# Fitting a Minibinder to a Lipid-Recognition Domain

How can a small helical protein cover an oily, aromatic site while satisfying the polar groups scattered through it? That is the problem posed by this target, an MD-2-related lipid-recognition domain-containing protein from Tenebrioninae. All structures and binding effects here are computed, and would need experiments to confirm them.

Target sequence: MKKLLTFLKLVILVQQSFSAFMKNKYVAEVEAFQTCPDHPKPVNPITNIKFVAHNRTHKTLGYDITYNRALDEKVGGAVTVERWGDGGWISIPFIGFQKNICKYMSRHLKSFWVEYYEHMGVEHPERCPIPKGNYSLRNYIFSATEMNLPFWSGRFKFTTKYEDVDTKEVIFCCVQTVKVTEIY

Starting 69-residue binder: MSIELIAALIALFMLDSLKIGPDDPDNAKRYKFYKKIVKNGLFPESMLDNLEEQDREELLEAIEKILKE

Predicted structure:
């Protein structure tokens, strides 16, 4: 009866507390998927973006991308968040930068990272570095998801960028616009 | 990036900020923001769903510490 019982008690107590306060439900829908604005012409950008209706309730994403270098220890990444407000997009002040994005994602979000690069055609997506190469995403399904975010309802812009930690060369950059609406 | 991945990343950044603490000047605003989310009962349980077990355990411990203040 080791740490498992202590862990289960902690999870149950926190879940009961948060469930009492977080009764509202939200639906998050990706409205747009775009490359980041050109400054001065990024090397090896995402191309041939297709973000289209799959059926009445789902969208699909496809694109081509060339990694002109491996995603190794010199490639870092960040996600930034903005919320639409009265005067335009307002930054939410929380995002950090991770120096070795491949290692970070492989450690903390391994199943998503591996599944993503399997779809892209990487032979050994569980290993860092992700090799340089030409990759394609095809018919990746997006759906509206019942999910709560700590930012409540609104329209959000998520910017994901991978870059060289020394030169700041951009290797990957995309922008997703997400609408979050409350369900009563 | 899927919405589930975005939620998991936010949870991980929250964990990172709560572990660094309020005394780091590069983390002070983030820590205050995430602490306010915890204190006001605004942390959604569903953000835990996609975390690896160790990260989920560490985040829950960090949240409990803040709630006990």

Each design applies one or more swaps to the incumbent, the best binder so far. Residues belong to the binder unless marked as the target's.

## 1. I6->F

Q: True or false: I6->F would boost the binder's predicted affinity.

A: False; predicted affinity goes down. In helix 1, both isoleucine and phenylalanine rest against target F158. With the ring, however, the pose shifts: M1 leaves target T160, and I3 leaves target V30 and V178. The extra bulk seems to cost neighboring contacts in this setting. The starting binder remains the incumbent.

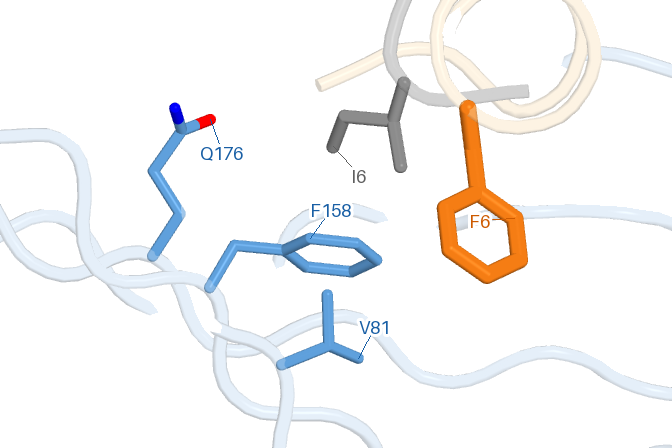
I6->F, with the old side chain in gray, the new one in orange, and target V81, F158 and Q176 in blue. In every panel, a dashed line is a polar contact in that particular model; the description keeps to bonds found in a majority of the models.

## 2. L5->F/N50->G/E52->Q

Q: Is the binder predicted to bind better with L5->F/N50->G/E52->Q?

A: Yes, better. F5 in helix 1 keeps leucine's contacts with target L109 and F112 and adds target M105, a nonpolar cluster suited to a ring. G50 in helix 3 largely gives up target F112. In the loop where E52 only grazed the surface, Q52 meets target H108 and hydrogen-bonds to the backbone of target R107. No swap can be credited alone, and all three enter the new incumbent.

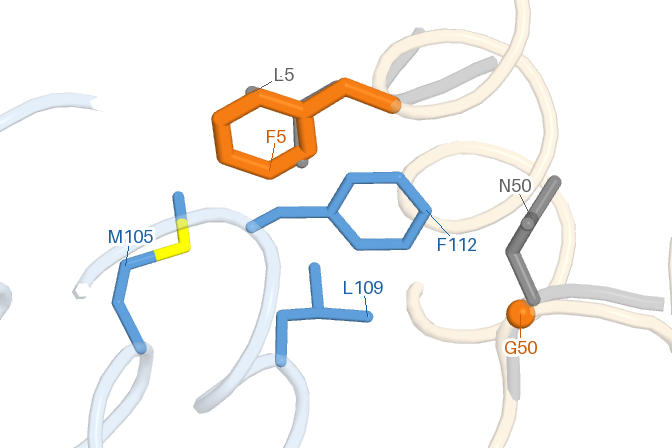
L5->F and N50->G beside target M105, L109 and F112.

## 3. F13->R

Q: If F13->R went into the binder, would the modelled complex be more or less stable?

A: Less stable. F13 in helix 1 touches target V79. Arginine instead lies along target I95 and hydrogen-bonds to its backbone and to target Q98, while R30 loses its own bond to that backbone. The new bonds may not repay the cost of placing a charge among oily groups. The incumbent stands.

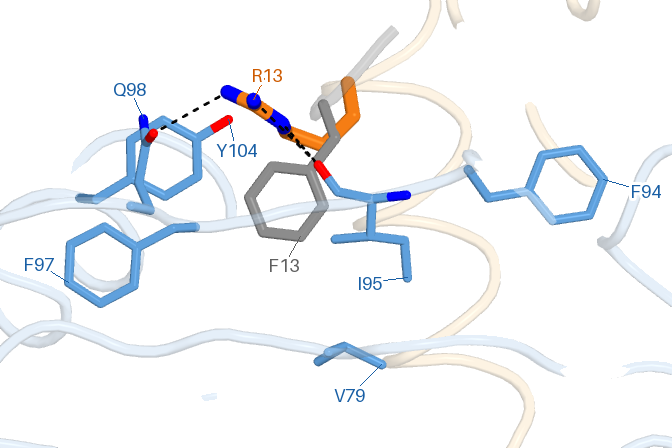
F13->R among target V79, F94, I95, F97, Q98 and Y104.

## 4. E4->A/F33->W/L42->V

Q: What happens to predicted binding in the E4->A/F33->W/L42->V variant?

A: It likely goes down sharply. A4 in helix 1 still touches target F112 but cannot make glutamate's hydrogen bond to target T145. Position 33 in helix 2 trades target I92 and P93 for target W152, and loop position 42 stays marginal. The pose shifts, and M1 loses its backbone bond to target Q176. The blame cannot be apportioned, and no swap is kept.

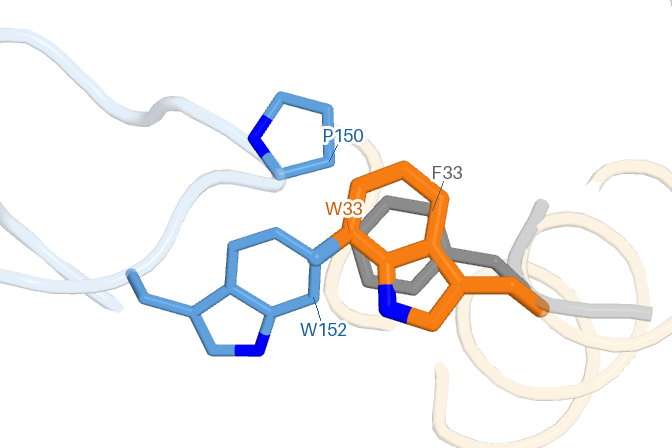
F33->W near target P150 and W152, with the old binder laid onto the new pose.

## 5. I3->E/E4->F/A7->I/L12->I

Q: Rate I3->E/E4->F/A7->I/L12->I for its effect on predicted binding.

A: Very harmful, most likely. The model cannot place this binder reliably, so only the old helix 1 contacts offer clues. I3 nestles among target residues including A28, V30, M147 and V178, probably a poor home for a charge. E4 bonds to target T145, A7 meets target M147, and L12 lies against target Y104, H108 and L109. Any of the swaps could be responsible, and all are dropped.

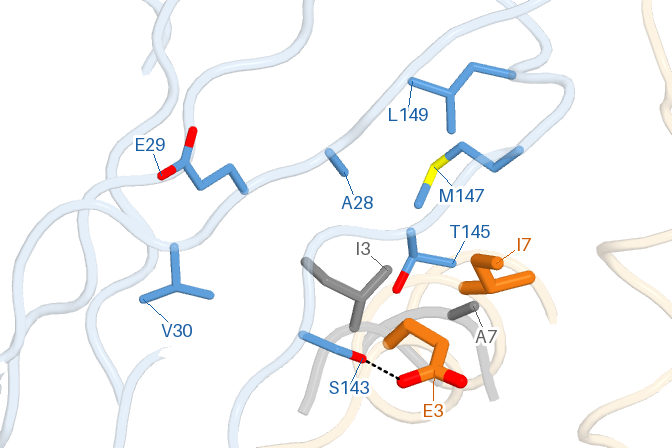
I3->E and A7->I with target A28, E29, V30, T145 and M147.

## 6. L12->H

Q: Is L12->H expected to make the binder stickier toward the target?

A: Yes, likely stickier. Histidine at this helix 1 position gives up target L109, but stays against target Y104 and H108 and hydrogen-bonds to both. A polar ring plausibly suits these partners, offering bonds that leucine cannot. Nearby, L9 and I10 gain target I95, although some other contacts lapse. H12 joins the incumbent.

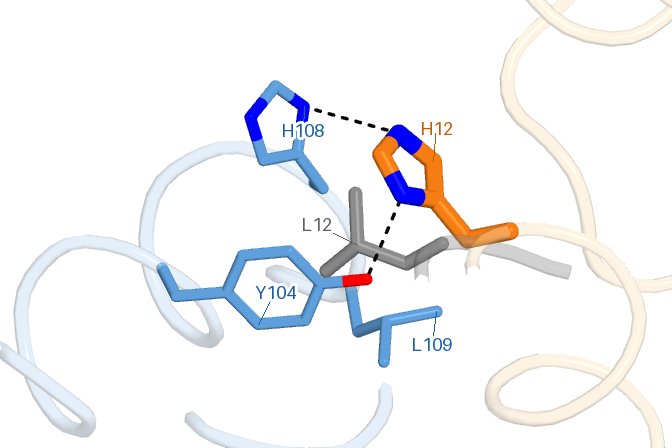
L12->H beside target Y104, H108 and L109.

## 7. F43->L/S46->R/I63->M/E64->K

Q: True or false: F43->L/S46->R/I63->M/E64->K would raise predicted affinity.

A: False; predicted affinity falls. Loop residue F43 leans on target F21 and makes backbone hydrogen bonds with target A20 and M22, whereas L43 holds no lasting contact. R46 in helix 3 loses serine's bond to the backbone of target N148. Positions 63 and 64 in helix 4 had only faint contacts to lose. The changes at 43 and 46 are plausible causes, but neither is isolated. The incumbent stays.

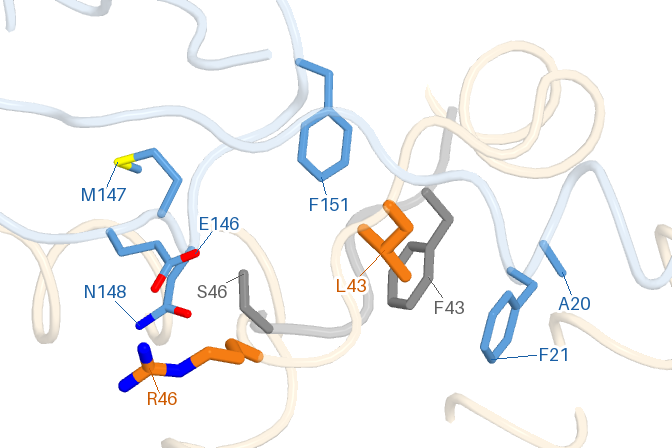
S46->R and F43->L with target A20, F21, E146, M147, N148 and F151.

## 8. I10->A

Q: Does the modelled binder bind better with I10->A?

A: No, far worse. Alanine in helix 1 still reaches target F94 and I95, as isoleucine did, but M1 loses target V79 and I37 loses target P150. With its neighbors unchanged, the smaller side chain may leave this oily region underfilled. The incumbent keeps I10.

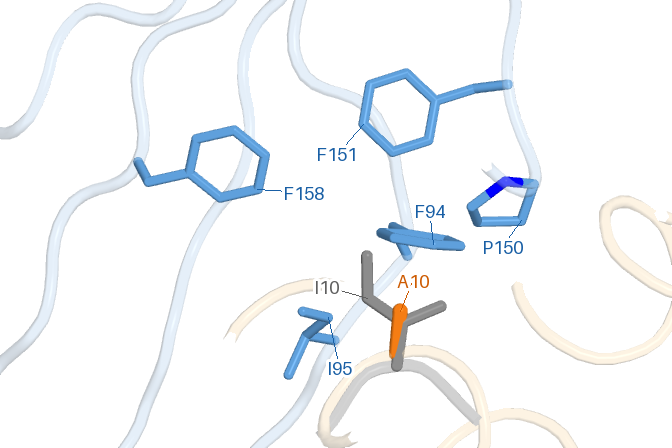
I10->A among target F94, I95, P150, F151 and F158.

## 9. I6->F

Q: If I6->F went into the present incumbent, would the complex be more or less stable?

A: About equally stable, by prediction. This time the ring keeps target F158 and adds target V79 and Q176. M1 moves from target V79 to target Y116, and M47 loses target L149, so gains and losses may cancel. The contrast with design 1 suggests that the surrounding sequence matters. The swap is not adopted.

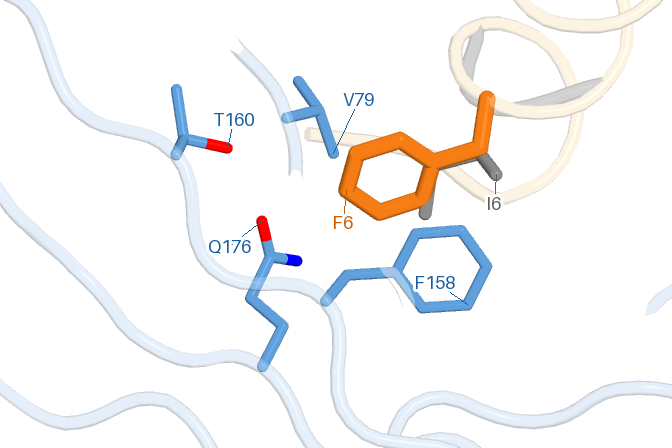
I6->F beside target V79, F158, T160 and Q176.

## 10. V38->W

Q: What happens to computed binding in the V38->W variant?

A: It likely drops steeply. V38 in helix 2 only brushes target A20, and tryptophan finds no stable partner on the target. Elsewhere, H12 loses its bond to target Y104, and P44 leaves target N148. The local contacts do not explain so large a loss, though the bulky ring might disturb the binder's own fold. V38 stays.

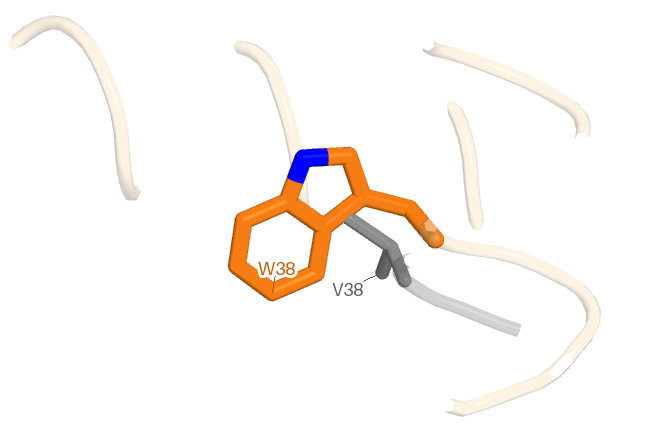
V38->W, with no target residue close enough to be drawn.

## 11. L42->R

Q: Rate L42->R for its effect on predicted binding.

A: Neutral, most likely. The loop keeps its backbone bond to target A20, and arginine's long side chain settles against target W152. Helix 4 also gains contacts, including a salt bridge from E57 to target K9. The contacts do not reveal why these additions bring no benefit. The incumbent is unchanged.

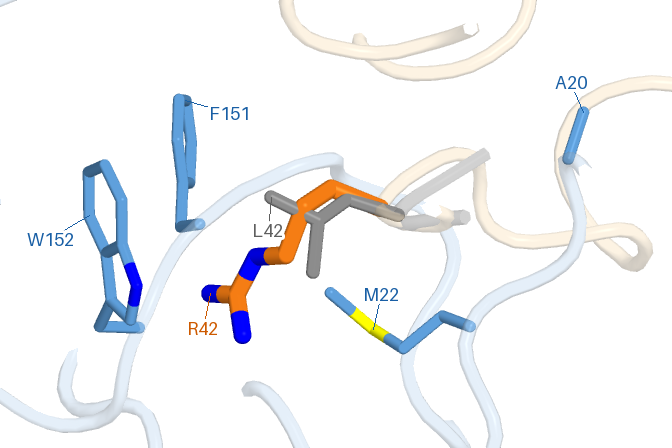
L42->R near target A20, M22, F151 and W152.

## 12. I37->L/L42->R/S46->E

Q: Is I37->L/L42->R/S46->E expected to make the binder stickier?

A: No, likely less sticky. L37 in helix 2 only skims target P150, where isoleucine sat firmly. Position 42 loses its backbone bond to target A20, while E46 bonds to target N148 in place of serine's bond to that residue's backbone. Q52 also loses its bond to target R107. Several small losses may add up, and the set is discarded.

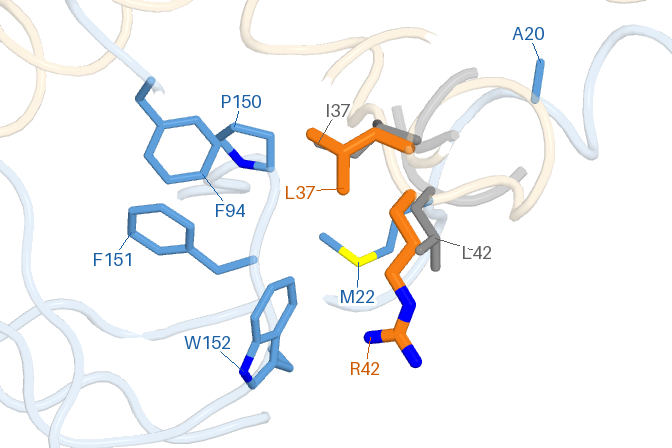
L42->R and I37->L with target A20, M22, F94, P150, F151 and W152.

## 13. E4->K

Q: True or false: E4->K would boost computed affinity.

A: False; computed affinity falls a long way. Lysine keeps target F112 and reaches target M147, but loses glutamate's contact and hydrogen bond with target T145. The lost bond, the reversed charge or both may matter. This fits designs 4 and 5, which also replace E4. The incumbent keeps its glutamate.

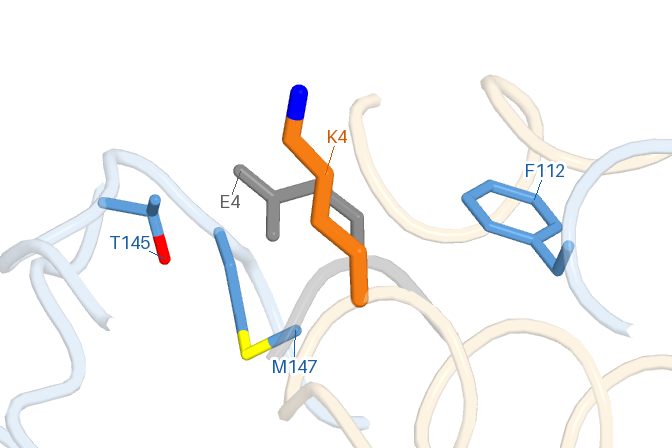
E4->K beside target F112, T145 and M147.

## 14. I6->F/I10->A/F13->G/L42->R

Q: Is the binder predicted to bind better with I6->F/I10->A/F13->G/L42->R?

A: Yes, better. F6 keeps target F158 and adds target V79 and Q176. A10 keeps target F94 and trades target I95 for target P150. G13 largely surrenders phenylalanine's contacts with target I95, G96, Q98 and Y104, while L9 gains target F94 and Y104. R42 retains the backbone bond to target A20, lies against target M22 and W152, and hydrogen-bonds to target Y26 and the backbone of target F151.

Made singly in the same incumbent, I6->F and L42->R are predicted to be neutral and I10->A very harmful; F13->G is untested alone. Perhaps shrinking positions 10 and 13 lets the binder settle so that the larger F6 and R42 fit well. The credit belongs to the combination, which becomes the incumbent.

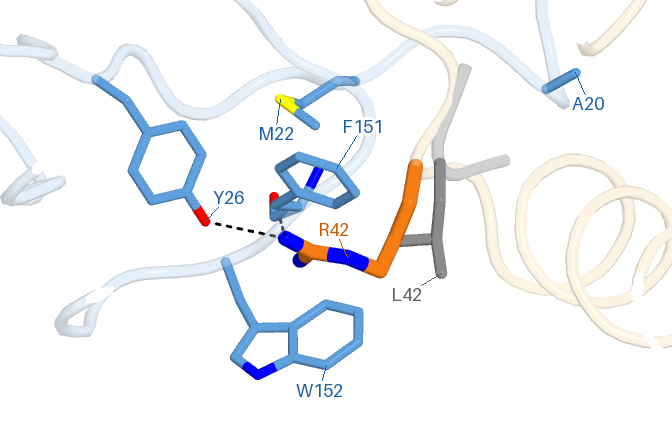
L42->R among target A20, M22, Y26, F151 and W152.

## 15. H12->L

Q: If H12->L went into the binder, would the modelled complex be more or less stable?

A: About equally stable. In this incumbent, H12 touches target H108 but lacks the hydrogen bonds of design 6, which may explain why it is now replaceable. Leucine contacts target Y104, H108 and L109, while L9 loses target Y104. The incumbent retains H12.

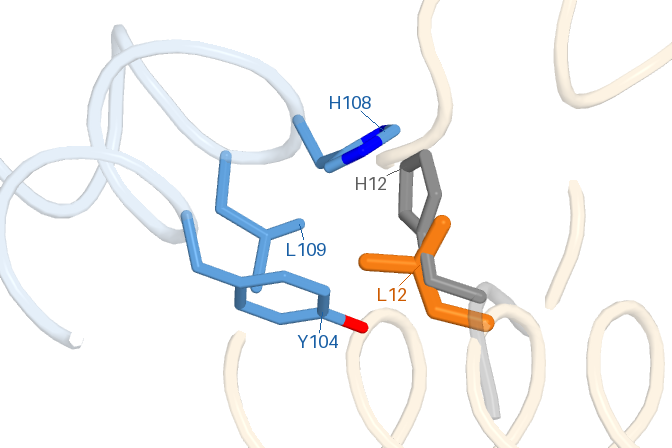
H12->L beside target Y104, H108 and L109.

## What this target wants

Design 14 is the overall best, predicted to bind far better than the start and with a confidently modelled interface. It carries L5->F/I6->F/I10->A/L12->H/F13->G/L42->R/N50->G/E52->Q.

Final sequence: MSIEFFAALAAHGMLDSLKIGPDDPDNAKRYKFYKKIVKNGRFPESMLDGLQEQDREELLEAIEKILKE

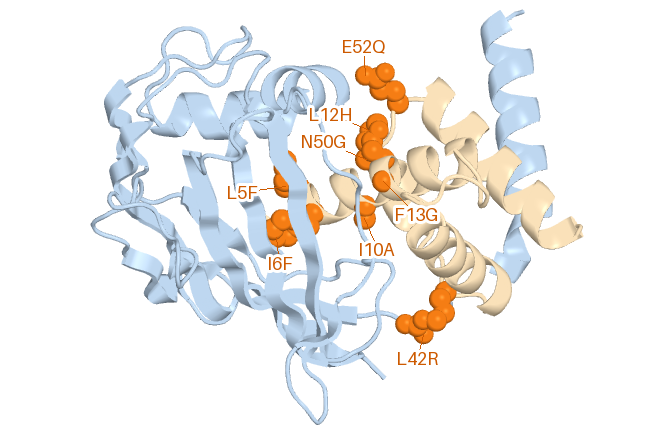
The whole final complex, with the target pale blue, the binder pale orange and side chains that differ from the start as orange spheres.

The predictions favor a largely nonpolar helix 1, with aliphatic I3 near target V30 and V178, aromatic F5 against target M105, L109 and F112, and L9 among target V79, F94 and I95. They favor glutamate at position 4, although its bond to target T145 is absent from the final complex. Histidine at 12 appears to help when it can hydrogen-bond; otherwise leucine serves about as well. A ring at 6, small residues at 10 and 13, and arginine at 42 are favored as a set.

Beyond helix 1, the favored binder keeps nonpolar F33, I37 and P44 along target residues 148–152, aromatic F43 beside target residues 20–22, and a small polar S46 bonded to target N148. The predictions argue against lysine at 4, arginine at 13, tryptophan at 38, and trimming position 10 on its own.